The starting design was a 63-residue minibinder, two helices preceded by an acidic loop, modeled against dephospho-CoA kinase from Fusobacteriota.

Target sequence: MILGLTGGIASGKSTVSKRLKELGSYIIDADKISREVSDSLKVLKKLEQNFGPEIIDNGHLDRQKLREIVFENKEKRELLNEIMHPVIVKKIIEEIEKNREKELIILDIPLLYETGLEYLCDKVLVVCTDEEIQIERVKVRDGIEWKLAKKIIDAQMPLRKKINKADIYIENNGNLEELLKKVELIYREITK

Starting binder sequence: EEEEEEEEESGEEKAYRILAEMFRAYQKAKEEGDEEAAEILEELIERYLENFEDHKLIELYLQ

The two are predicted to dock like this:
Amino acid sequence: MILGLTGGIASGKSTVSKRLKELGSYIIDADKISREVSDSLKVLKKLEQNFGPEIIDNGHLDRQKLREIVFENKEKRELLNEIMHPVIVKKIIEEIEKNREKELIILDIPLLYETGLEYLCDKVLVVCTDEEIQIERVKVRDGIEWKLAKKIIDAQMPLRKKINKADIYIENNGNLEELLKKVELIYREITK
Amino acid sequence: EEEEEEEEESGEEKAYRILAEMFRAYQKAKEEGDEEAAEILEELIERYLENFEDHKLIELYLQ
Repeated sequence: MILGLTGGIASGKSTVSKRLKELGSYIIDADKISREVSDSLKVLKKLEQNFGPEIIDNGHLDRQKLREIVFENKEKRELLNEIMHPVIVKKIIEEIEKNREKELIILDIPLLYETGLEYLCDKVLVVCTDEEIQIERVKVRDGIEWKLAKKIIDAQMPLRKKINKADIYIENNGNLEELLKKVELIYREITK
Repeated sequence: EEEEEEEEESGEEKAYRILAEMFRAYQKAKEEGDEEAAEILEELIERYLENFEDHKLIELYLQ
């Protein structure tokens, strides 16, 4: 079983992922894959060819320099995506096949729906938090006014759209023990 | 022995934090009456939000 895991900002998705790992799930984390891929010889060569030799520092990607190059240039951001996305997807598929015998594989992929990667999943779990709670968490965490925190929350894909596409939905509105119990119930239901 | 990864920020989380830092700087500029800084930050925030999905992907790729 391949379960996609997604959620909104400050929803507690990482808590859910950590609990699923503790219960015995195999986690495929796109952030970790991206870090491995960006230092591979093939990727470094493609990046150097497209962005110049200054982005290579002692055989490794100078991430800050490349970030600066693409930050103000939409065409260069698109080029970086065209280079990286297929390689990351290929690596995700390889990790799935390598671990096909695992009872539950979790795909922890940023922008799962936005990049159209839900087709890799048998089911999708969405971790949700009430909007007012999300705003307050961002406000406190980042030290900004409620009005500005709301603008950050509004920058994400509408929660209604994520829920409509999800097979499974968990609410995390502040009680950690309740959240962990919900995750255990879902794990047992999927792995029975 | 694996180290705990819960302290490490995802690329997506970093993009949200960068946006929050821009808003905090804007808020401070407004409070101090620095209209020039506030205008520059407002334009920067608008450009970042206009391409926010791109910036989330960039932080994923370049973390």

The binder's first helix lay against target Ile9, Ile144, Leu148 and Ile152. Its second helix ran past target Phe71 and Arg77 and ended among target Leu66, Leu80, Met84 and Ile88. All structures and binding effects here were computed, and none has been tested experimentally. Each mutant was compared with the template, the best design up to that point.

## Mutant 1

The mutations were lysine in place of Gln27, glutamate in place of Asp54 and aspartate in place of Glu59. Gln27, in the first helix, had touched target Ile144 and Glu145, hydrogen-bonding to the latter's backbone. In the second helix, Asp54 and Glu59 had formed salt bridges with target Arg77 and Arg67, respectively.

Predicted affinity was far lower. The mutant could not be placed reliably on the target, so its contacts offered no explanation. Changing the length of both acids may have disturbed their salt bridges, but no single mutation could be blamed.

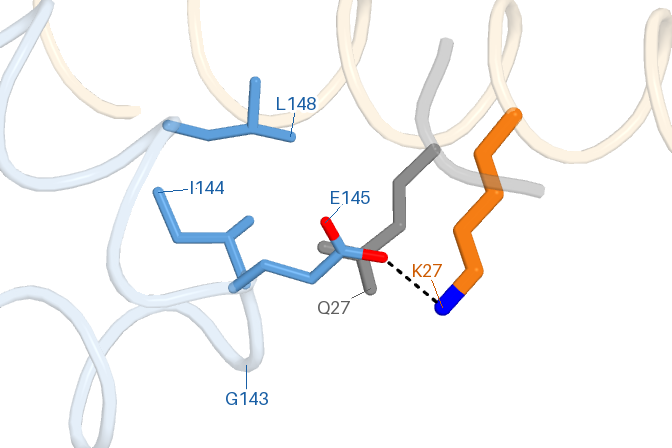
Lysine in place of Gln27 near target Ile144, Glu145 and Leu148, with the old side chain gray, the new one orange and target residues blue. Only one of the repeated predictions is pictured each time, with dashes for its possible hydrogen bonds; the text goes by what most predictions agree on, which may be fewer bonds.

## Mutant 2

This mutant had asparagine in place of Glu5, alanine in place of Leu57 and glutamine in place of Glu59. The old residues had contacted target Lys32, Leu111 and Arg67, respectively.

Predicted affinity was about the same. Asn5 had no stable partner, Ala57 only grazed target Leu111, and Gln59 hydrogen-bonded to target Arg67. A neutral polar group could apparently stand in for that salt bridge.

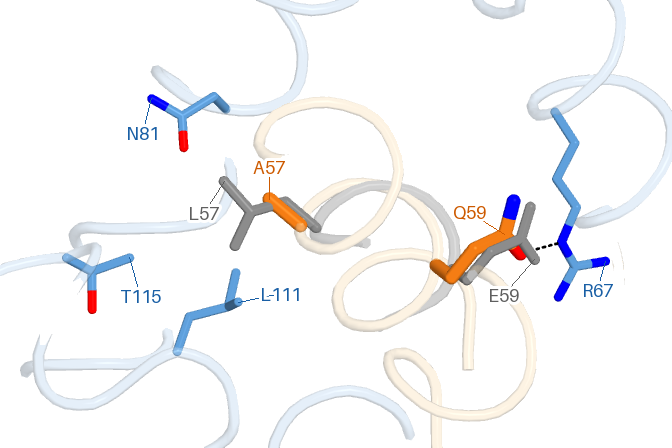
Alanine in place of Leu57 and glutamine in place of Glu59, with target Arg67, Asn81, Leu111 and Thr115.

## Mutant 3

Aspartate went in place of Glu5, valine in place of Leu44 and glutamine in place of Leu49. Glu5 had touched target Lys32, while in the second helix Leu44 had rested on target Phe71 and Leu49 had brushed target Ala155.

The predicted effect was neutral. Asp5 made no lasting contact, Val44 just reached target Glu72, and Gln49 hydrogen-bonded to the backbone of target Lys151. Binder Met22 now leaned on target Phe71, perhaps compensating for the shorter valine.

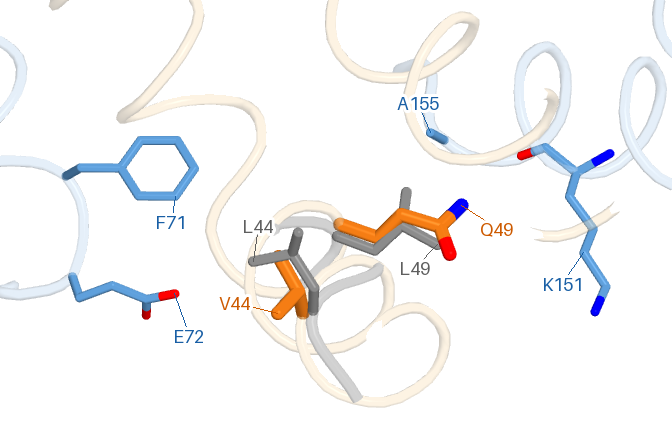
Glutamine in place of Leu49 and valine in place of Leu44, with target Phe71, Glu72, Lys151 and Ala155.

## Mutant 4

Here tyrosine stood in place of Glu12 and phenylalanine in place of Leu60. Glu12, early in the first helix, had scarcely reached target Pro110 and Leu111. Leu60, late in the second, had packed against target Asp31 and Ser34.

The predicted effect was positive, and this mutant became the template. Tyr12 settled onto target Pro110 and Leu111, while Phe60 kept leucine's contacts and added target Ala30. The rings probably covered nonpolar surface more fully, though their contributions could not be separated.

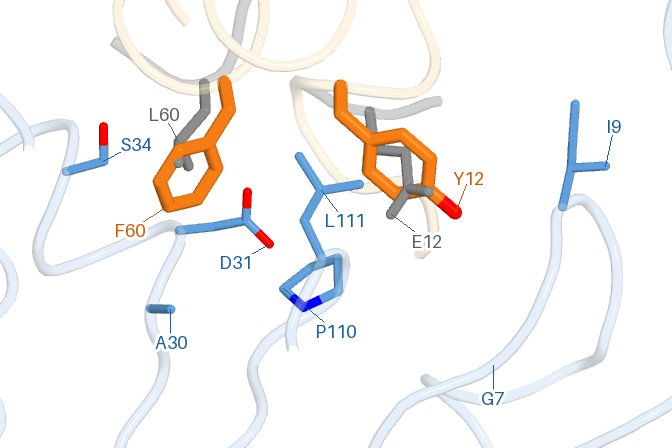
Phenylalanine in place of Leu60 and tyrosine in place of Glu12, with target Ala30, Asp31, Ser34, Pro110 and Leu111.

## Mutant 5

The mutations were serine in place of Gly11, lysine in place of Arg24 and lysine in place of Leu57. Gly11's backbone had hydrogen-bonded to target Asp31. Arg24 had bonded to the backbone of target Asp142 and touched target Ile144, and Leu57 had lain against target Leu111.

Predicted affinity hardly moved. Ser11 added a side-chain hydrogen bond to target Asp31, Lys24 kept only the Ile144 contact, and Lys57 shifted to target Thr115. Gains and losses may have canceled.

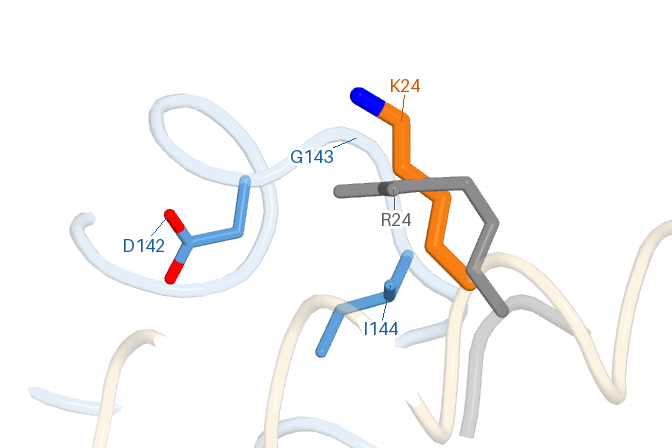
Lysine in place of Arg24, beside target Asp142, Gly143 and Ile144.

## Mutant 6

Lysine was put in place of Ala37, a second-helix residue with no consistent target contact.

Predicted affinity was essentially unchanged. Lys37 found no partner either, so its charge was probably too far away to matter.

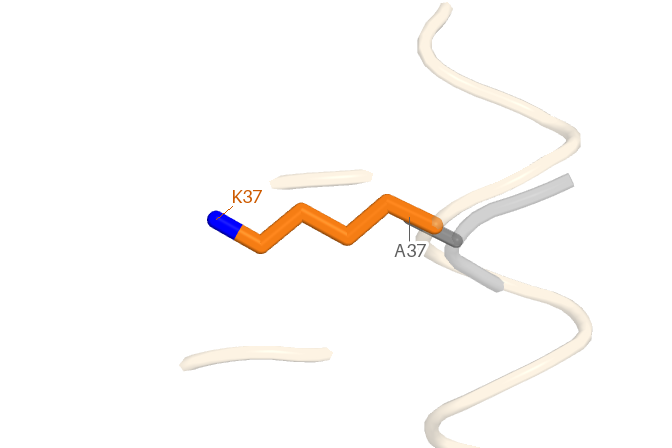
Lysine in place of Ala37, with no target residue close enough to draw.

## Mutant 7

This mutant carried asparagine in place of Asp34, which sat between the helices without a stable target contact.

The predicted effect was negligible. Asn34 also stayed off the target, suggesting that the interface did not depend on this charge.

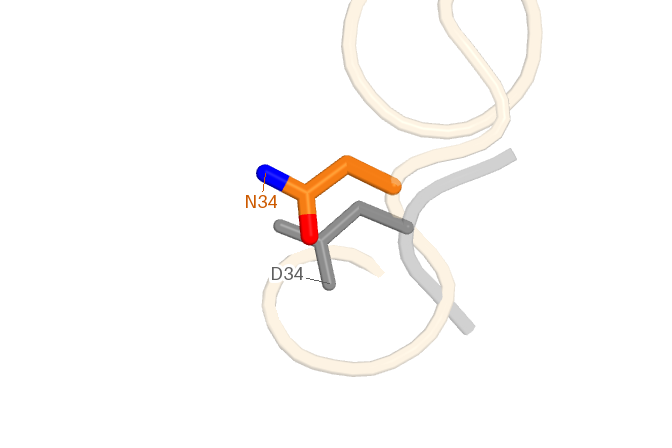
Asparagine in place of Asp34, with no target residue near enough to show.

## Mutant 8

Serine went in place of Glu4, aspartate in place of Glu6 and glutamine in place of Glu59. In the template, neither loop glutamate held onto the target, while Glu59 paired with target Arg67.

Predicted affinity stayed level. Ser4 and Asp6 remained unengaged, and Gln59 hydrogen-bonded to target Arg67 as in mutant 2, again suggesting that the charge was dispensable.

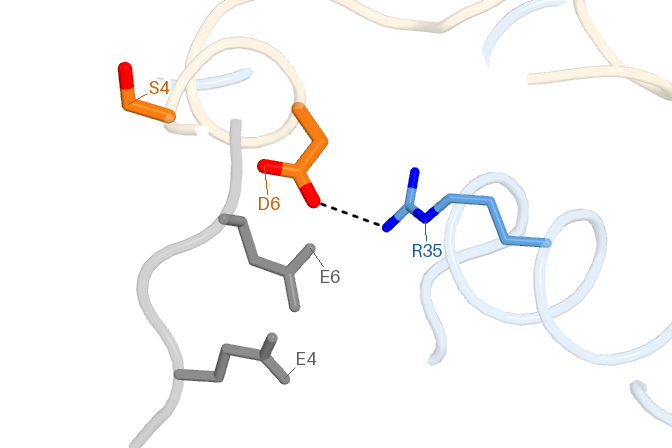
Aspartate in place of Glu6 and serine in place of Glu4, with target Arg35 and the old binder overlaid on the new pose.

## Mutant 9

The only mutation was methionine in place of Phe23, whose ring had projected from the first helix onto target Ile144, Leu148, Lys151 and Ile152.

No real change in affinity was predicted. Met23 touched the same residues, so this patch seemed to accept a flexible hydrophobic chain as readily as a ring.

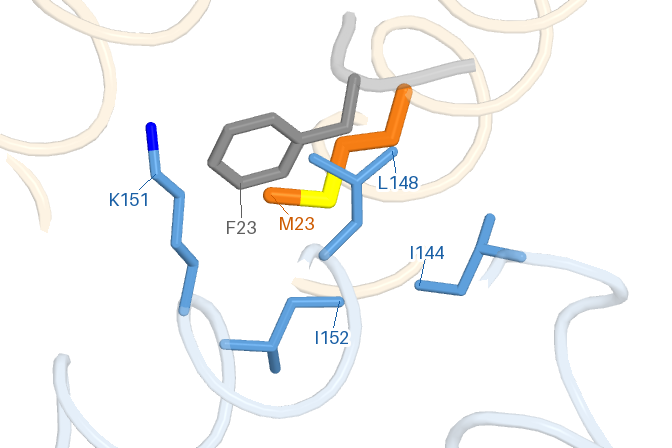
Methionine in place of Phe23, against target Ile144, Leu148, Lys151 and Ile152.

## Mutant 10

This one combined isoleucine in place of Glu9, arginine in place of Lys14 and lysine in place of Leu19. Glu9, in the loop, had formed a salt bridge with target Arg141. In the first helix, Lys14 had sat near the like-charged target Arg67, and Leu19 had packed on target Ile152.

The predicted effect was strongly negative. Ile9 lost the salt bridge, Arg14 stayed near target Arg67, and Lys19 lay against target Ile152, hydrogen-bonding to its backbone. The lost ion pair and a charge on a hydrophobic patch were both plausible costs, but neither was isolated.

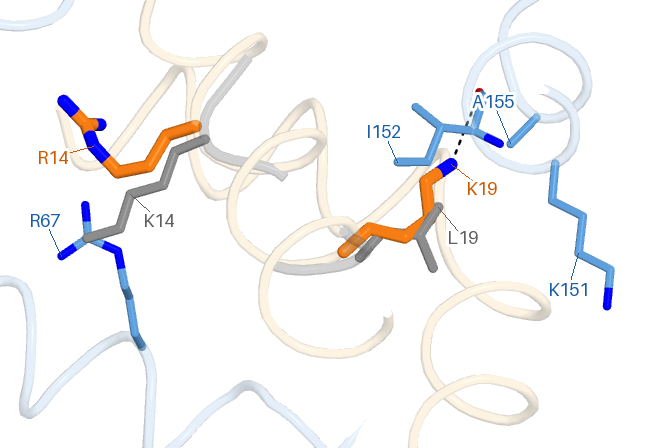
Lysine in place of Leu19 and arginine in place of Lys14, with target Arg67, Lys151, Ile152 and Ala155.

## Mutant 11

The mutations were glutamine in place of Glu9, methionine in place of Phe23 and phenylalanine in place of Leu62. Glu9 had paired with target Arg141, and Phe23 had covered the patch around target Leu148. Leu62, ending the second helix, had nestled among target Leu66, Arg67 and Leu80.

Predicted affinity was lower. Gln9 had no stable contact, and Met23 kept phenylalanine's partners. Phe62 additionally reached target Leu61 and Arg63, while binder Ile58 came off target Leu80. Since Met23 alone had been neutral, the lost salt bridge or crowding by the new ring seemed likelier causes.

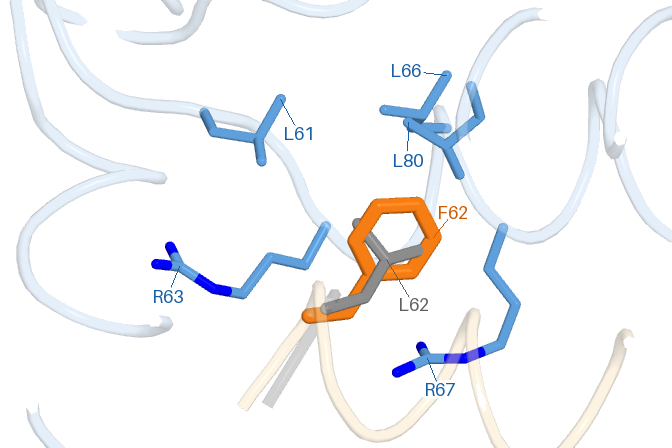
Phenylalanine in place of Leu62, among target Leu61, Arg63, Leu66, Arg67 and Leu80.

## Mutant 12

Serine went in place of Tyr16, methionine in place of Phe23 and alanine in place of Lys56. Tyr16, in the first helix, had packed against target Ile9, Ile152 and Gln156. Phe23 had covered the target's Leu148 patch, and Lys56 had leaned on target Leu111.

Predicted affinity was higher, making this the new template. Ser16 hydrogen-bonded to target Arg141, Met23 stayed on the patch, and Ala56 only skimmed target Leu111. Binder Tyr12 traded target Pro110 for contacts with target Glu114 and Gln156. The smaller residues at 16 and 56 may have let the helices seat differently, but neither was tested alone.

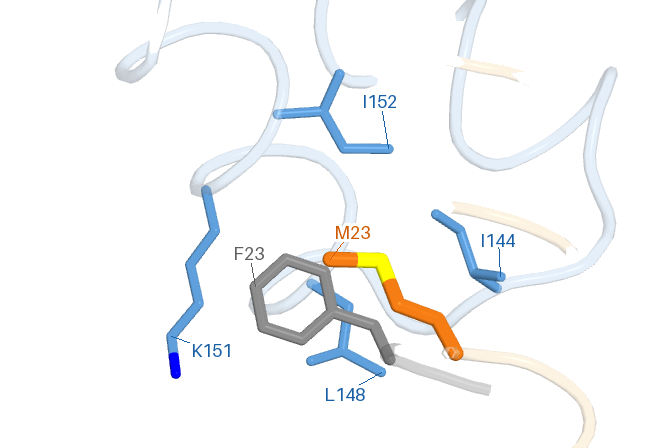
Methionine in place of Phe23, with target Ile144, Leu148, Lys151 and Ile152.

## Mutant 13

Lysine in place of Ala37 was tried on the new template, where the alanine still had no regular target partner.

The predicted effect was neutral, as before. Lys37 again appeared to lie outside the interface.

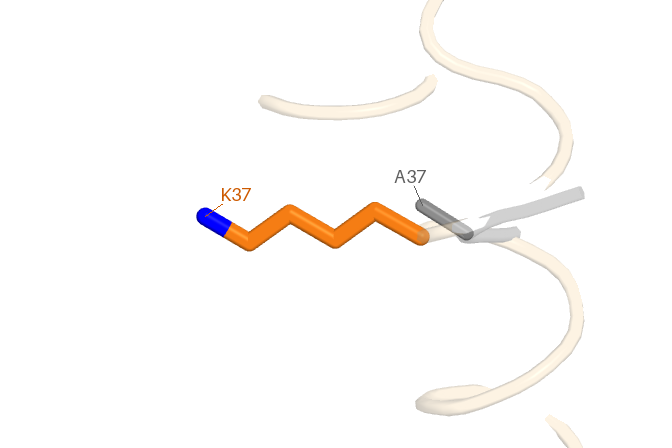
Lysine in place of Ala37, with no target residue within drawing range.

## Mutant 14

This mutant had aspartate in place of Glu8 and histidine in place of Tyr48. Glu8 had only brushed target Asp31 and Arg35, while Tyr48, in the second helix, had rested on target Phe71.

Predicted affinity remained similar. Asp8 drifted out of contact, and binder Ser16 lost its hydrogen bond to target Arg141. His48 still lay on target Phe71, where a smaller ring apparently sufficed.

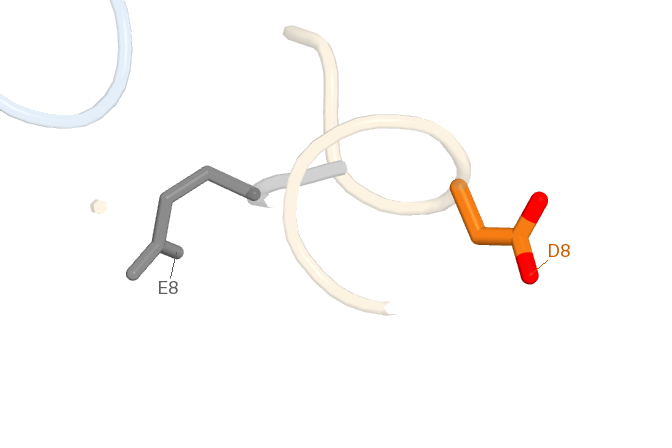
Aspartate in place of Glu8, with the old binder overlaid on the new pose and no target residue close enough to draw.

## Mutant 15

Leucine was introduced both in place of Glu6, an unengaged loop residue, and in place of Met22, which had lightly touched target Phe71 from the first helix.

There was little change in predicted affinity. Neither leucine made a lasting target contact, so the added hydrophobicity probably had nothing to cover.

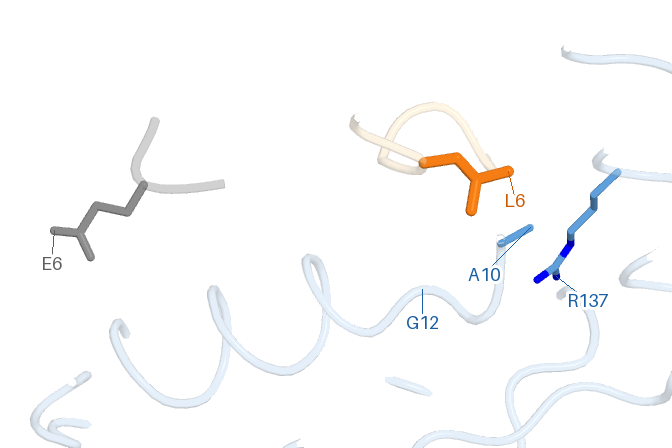
Leucine in place of Glu6, near target Ala10, Gly12 and Arg137, with the old binder overlaid on the new pose.

## Mutant 16

The single mutation was proline in place of Leu19, which had packed against target Ile152 from within the first helix.

The predicted effect was positive, and the mutant took over as the template. Pro19 kept the Ile152 contact. Binder Gly11 regained its backbone hydrogen bond to target Asp31, and binder Tyr12 moved from target Glu114 onto target Gly8 and Pro110. Proline usually disrupts helices because it lacks a backbone NH. Here a slight bend may have improved the fit, though the contacts did not establish that.

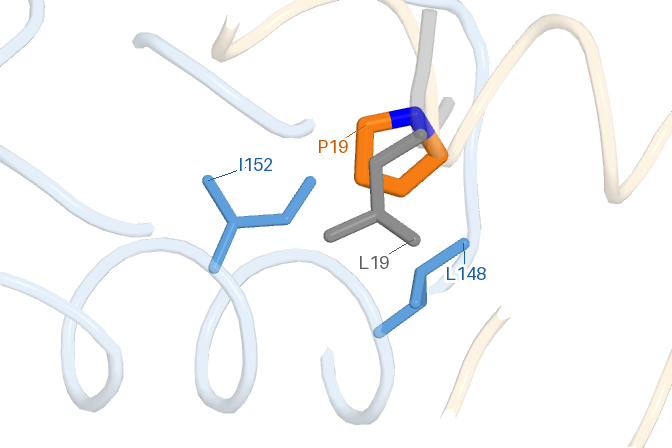
Proline in place of Leu19, beside target Leu148 and Ile152.

## Mutant 17

Tryptophan went in place of Tyr12, which had packed against target Gly8, Ile9, Pro110 and Leu111 and hydrogen-bonded to target Gln156.

Predicted affinity was much lower, and the template was kept. Trp12 still touched target Ile9, Pro110, Leu111 and Gln156, but lost the hydrogen bond and the Gly8 contact. The indole was probably too bulky for this site, and it lacked tyrosine's hydroxyl.

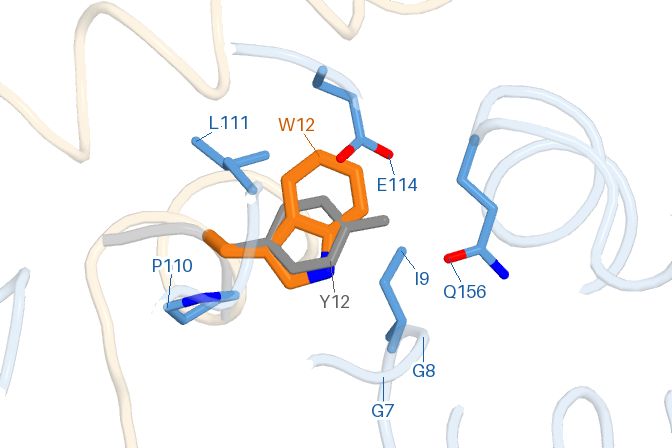
Tryptophan in place of Tyr12, among target Gly8, Ile9, Pro110, Leu111, Glu114 and Gln156.

## The final design and what the target favored

The best design was mutant 16, carrying Tyr12, Ser16, Pro19, Met23, Ala56 and Phe60. Its predicted affinity was far higher than that of the start, and its interface was modeled with confidence.

Final binder sequence: EEEEEEEEESGYEKASRIPAEMMRAYQKAKEEGDEEAAEILEELIERYLENFEDHALIEFYLQ

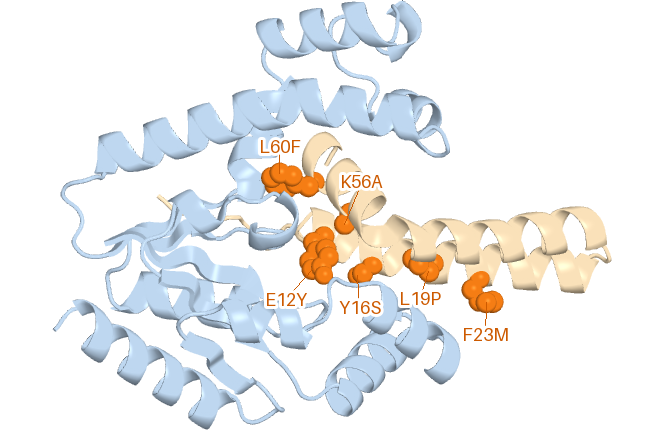
The final complex, with the target pale blue, the binder pale orange and the side chains that differed from the start as orange spheres.

The predictions favored tyrosine at binder position 12, against target Ile9, Pro110 and Leu111, together with phenylalanine at 60, against target Ala30, Ser34 and Ile88. Binder Ile58, Tyr61 and Leu62 covered the nonpolar surface formed by target Leu66, Val70, Leu80 and Met84, although only Leu62 was varied. On the target's Leu148 and Ile152 patch, the models preferred proline to leucine at binder position 19 and accepted methionine or phenylalanine at 23. Small residues at 16 and 56 were favored as a combination.

Around that core, acidic or polar binder residues suited the target's arginines, with Asp54 at Arg77, glutamate or glutamine at 59 for Arg67, and Glu13 and Ser16 at Arg141. Changes at binder positions 4 to 6, 34 and 37 made little predicted difference.

The clearest thing to avoid was tryptophan at 12. The predictions also disfavored mutants that replaced Glu9 while adding lysine at 19 or phenylalanine at 62, and the one that combined Lys27 with altered acid lengths at 54 and 59, though those warnings applied only to the combinations.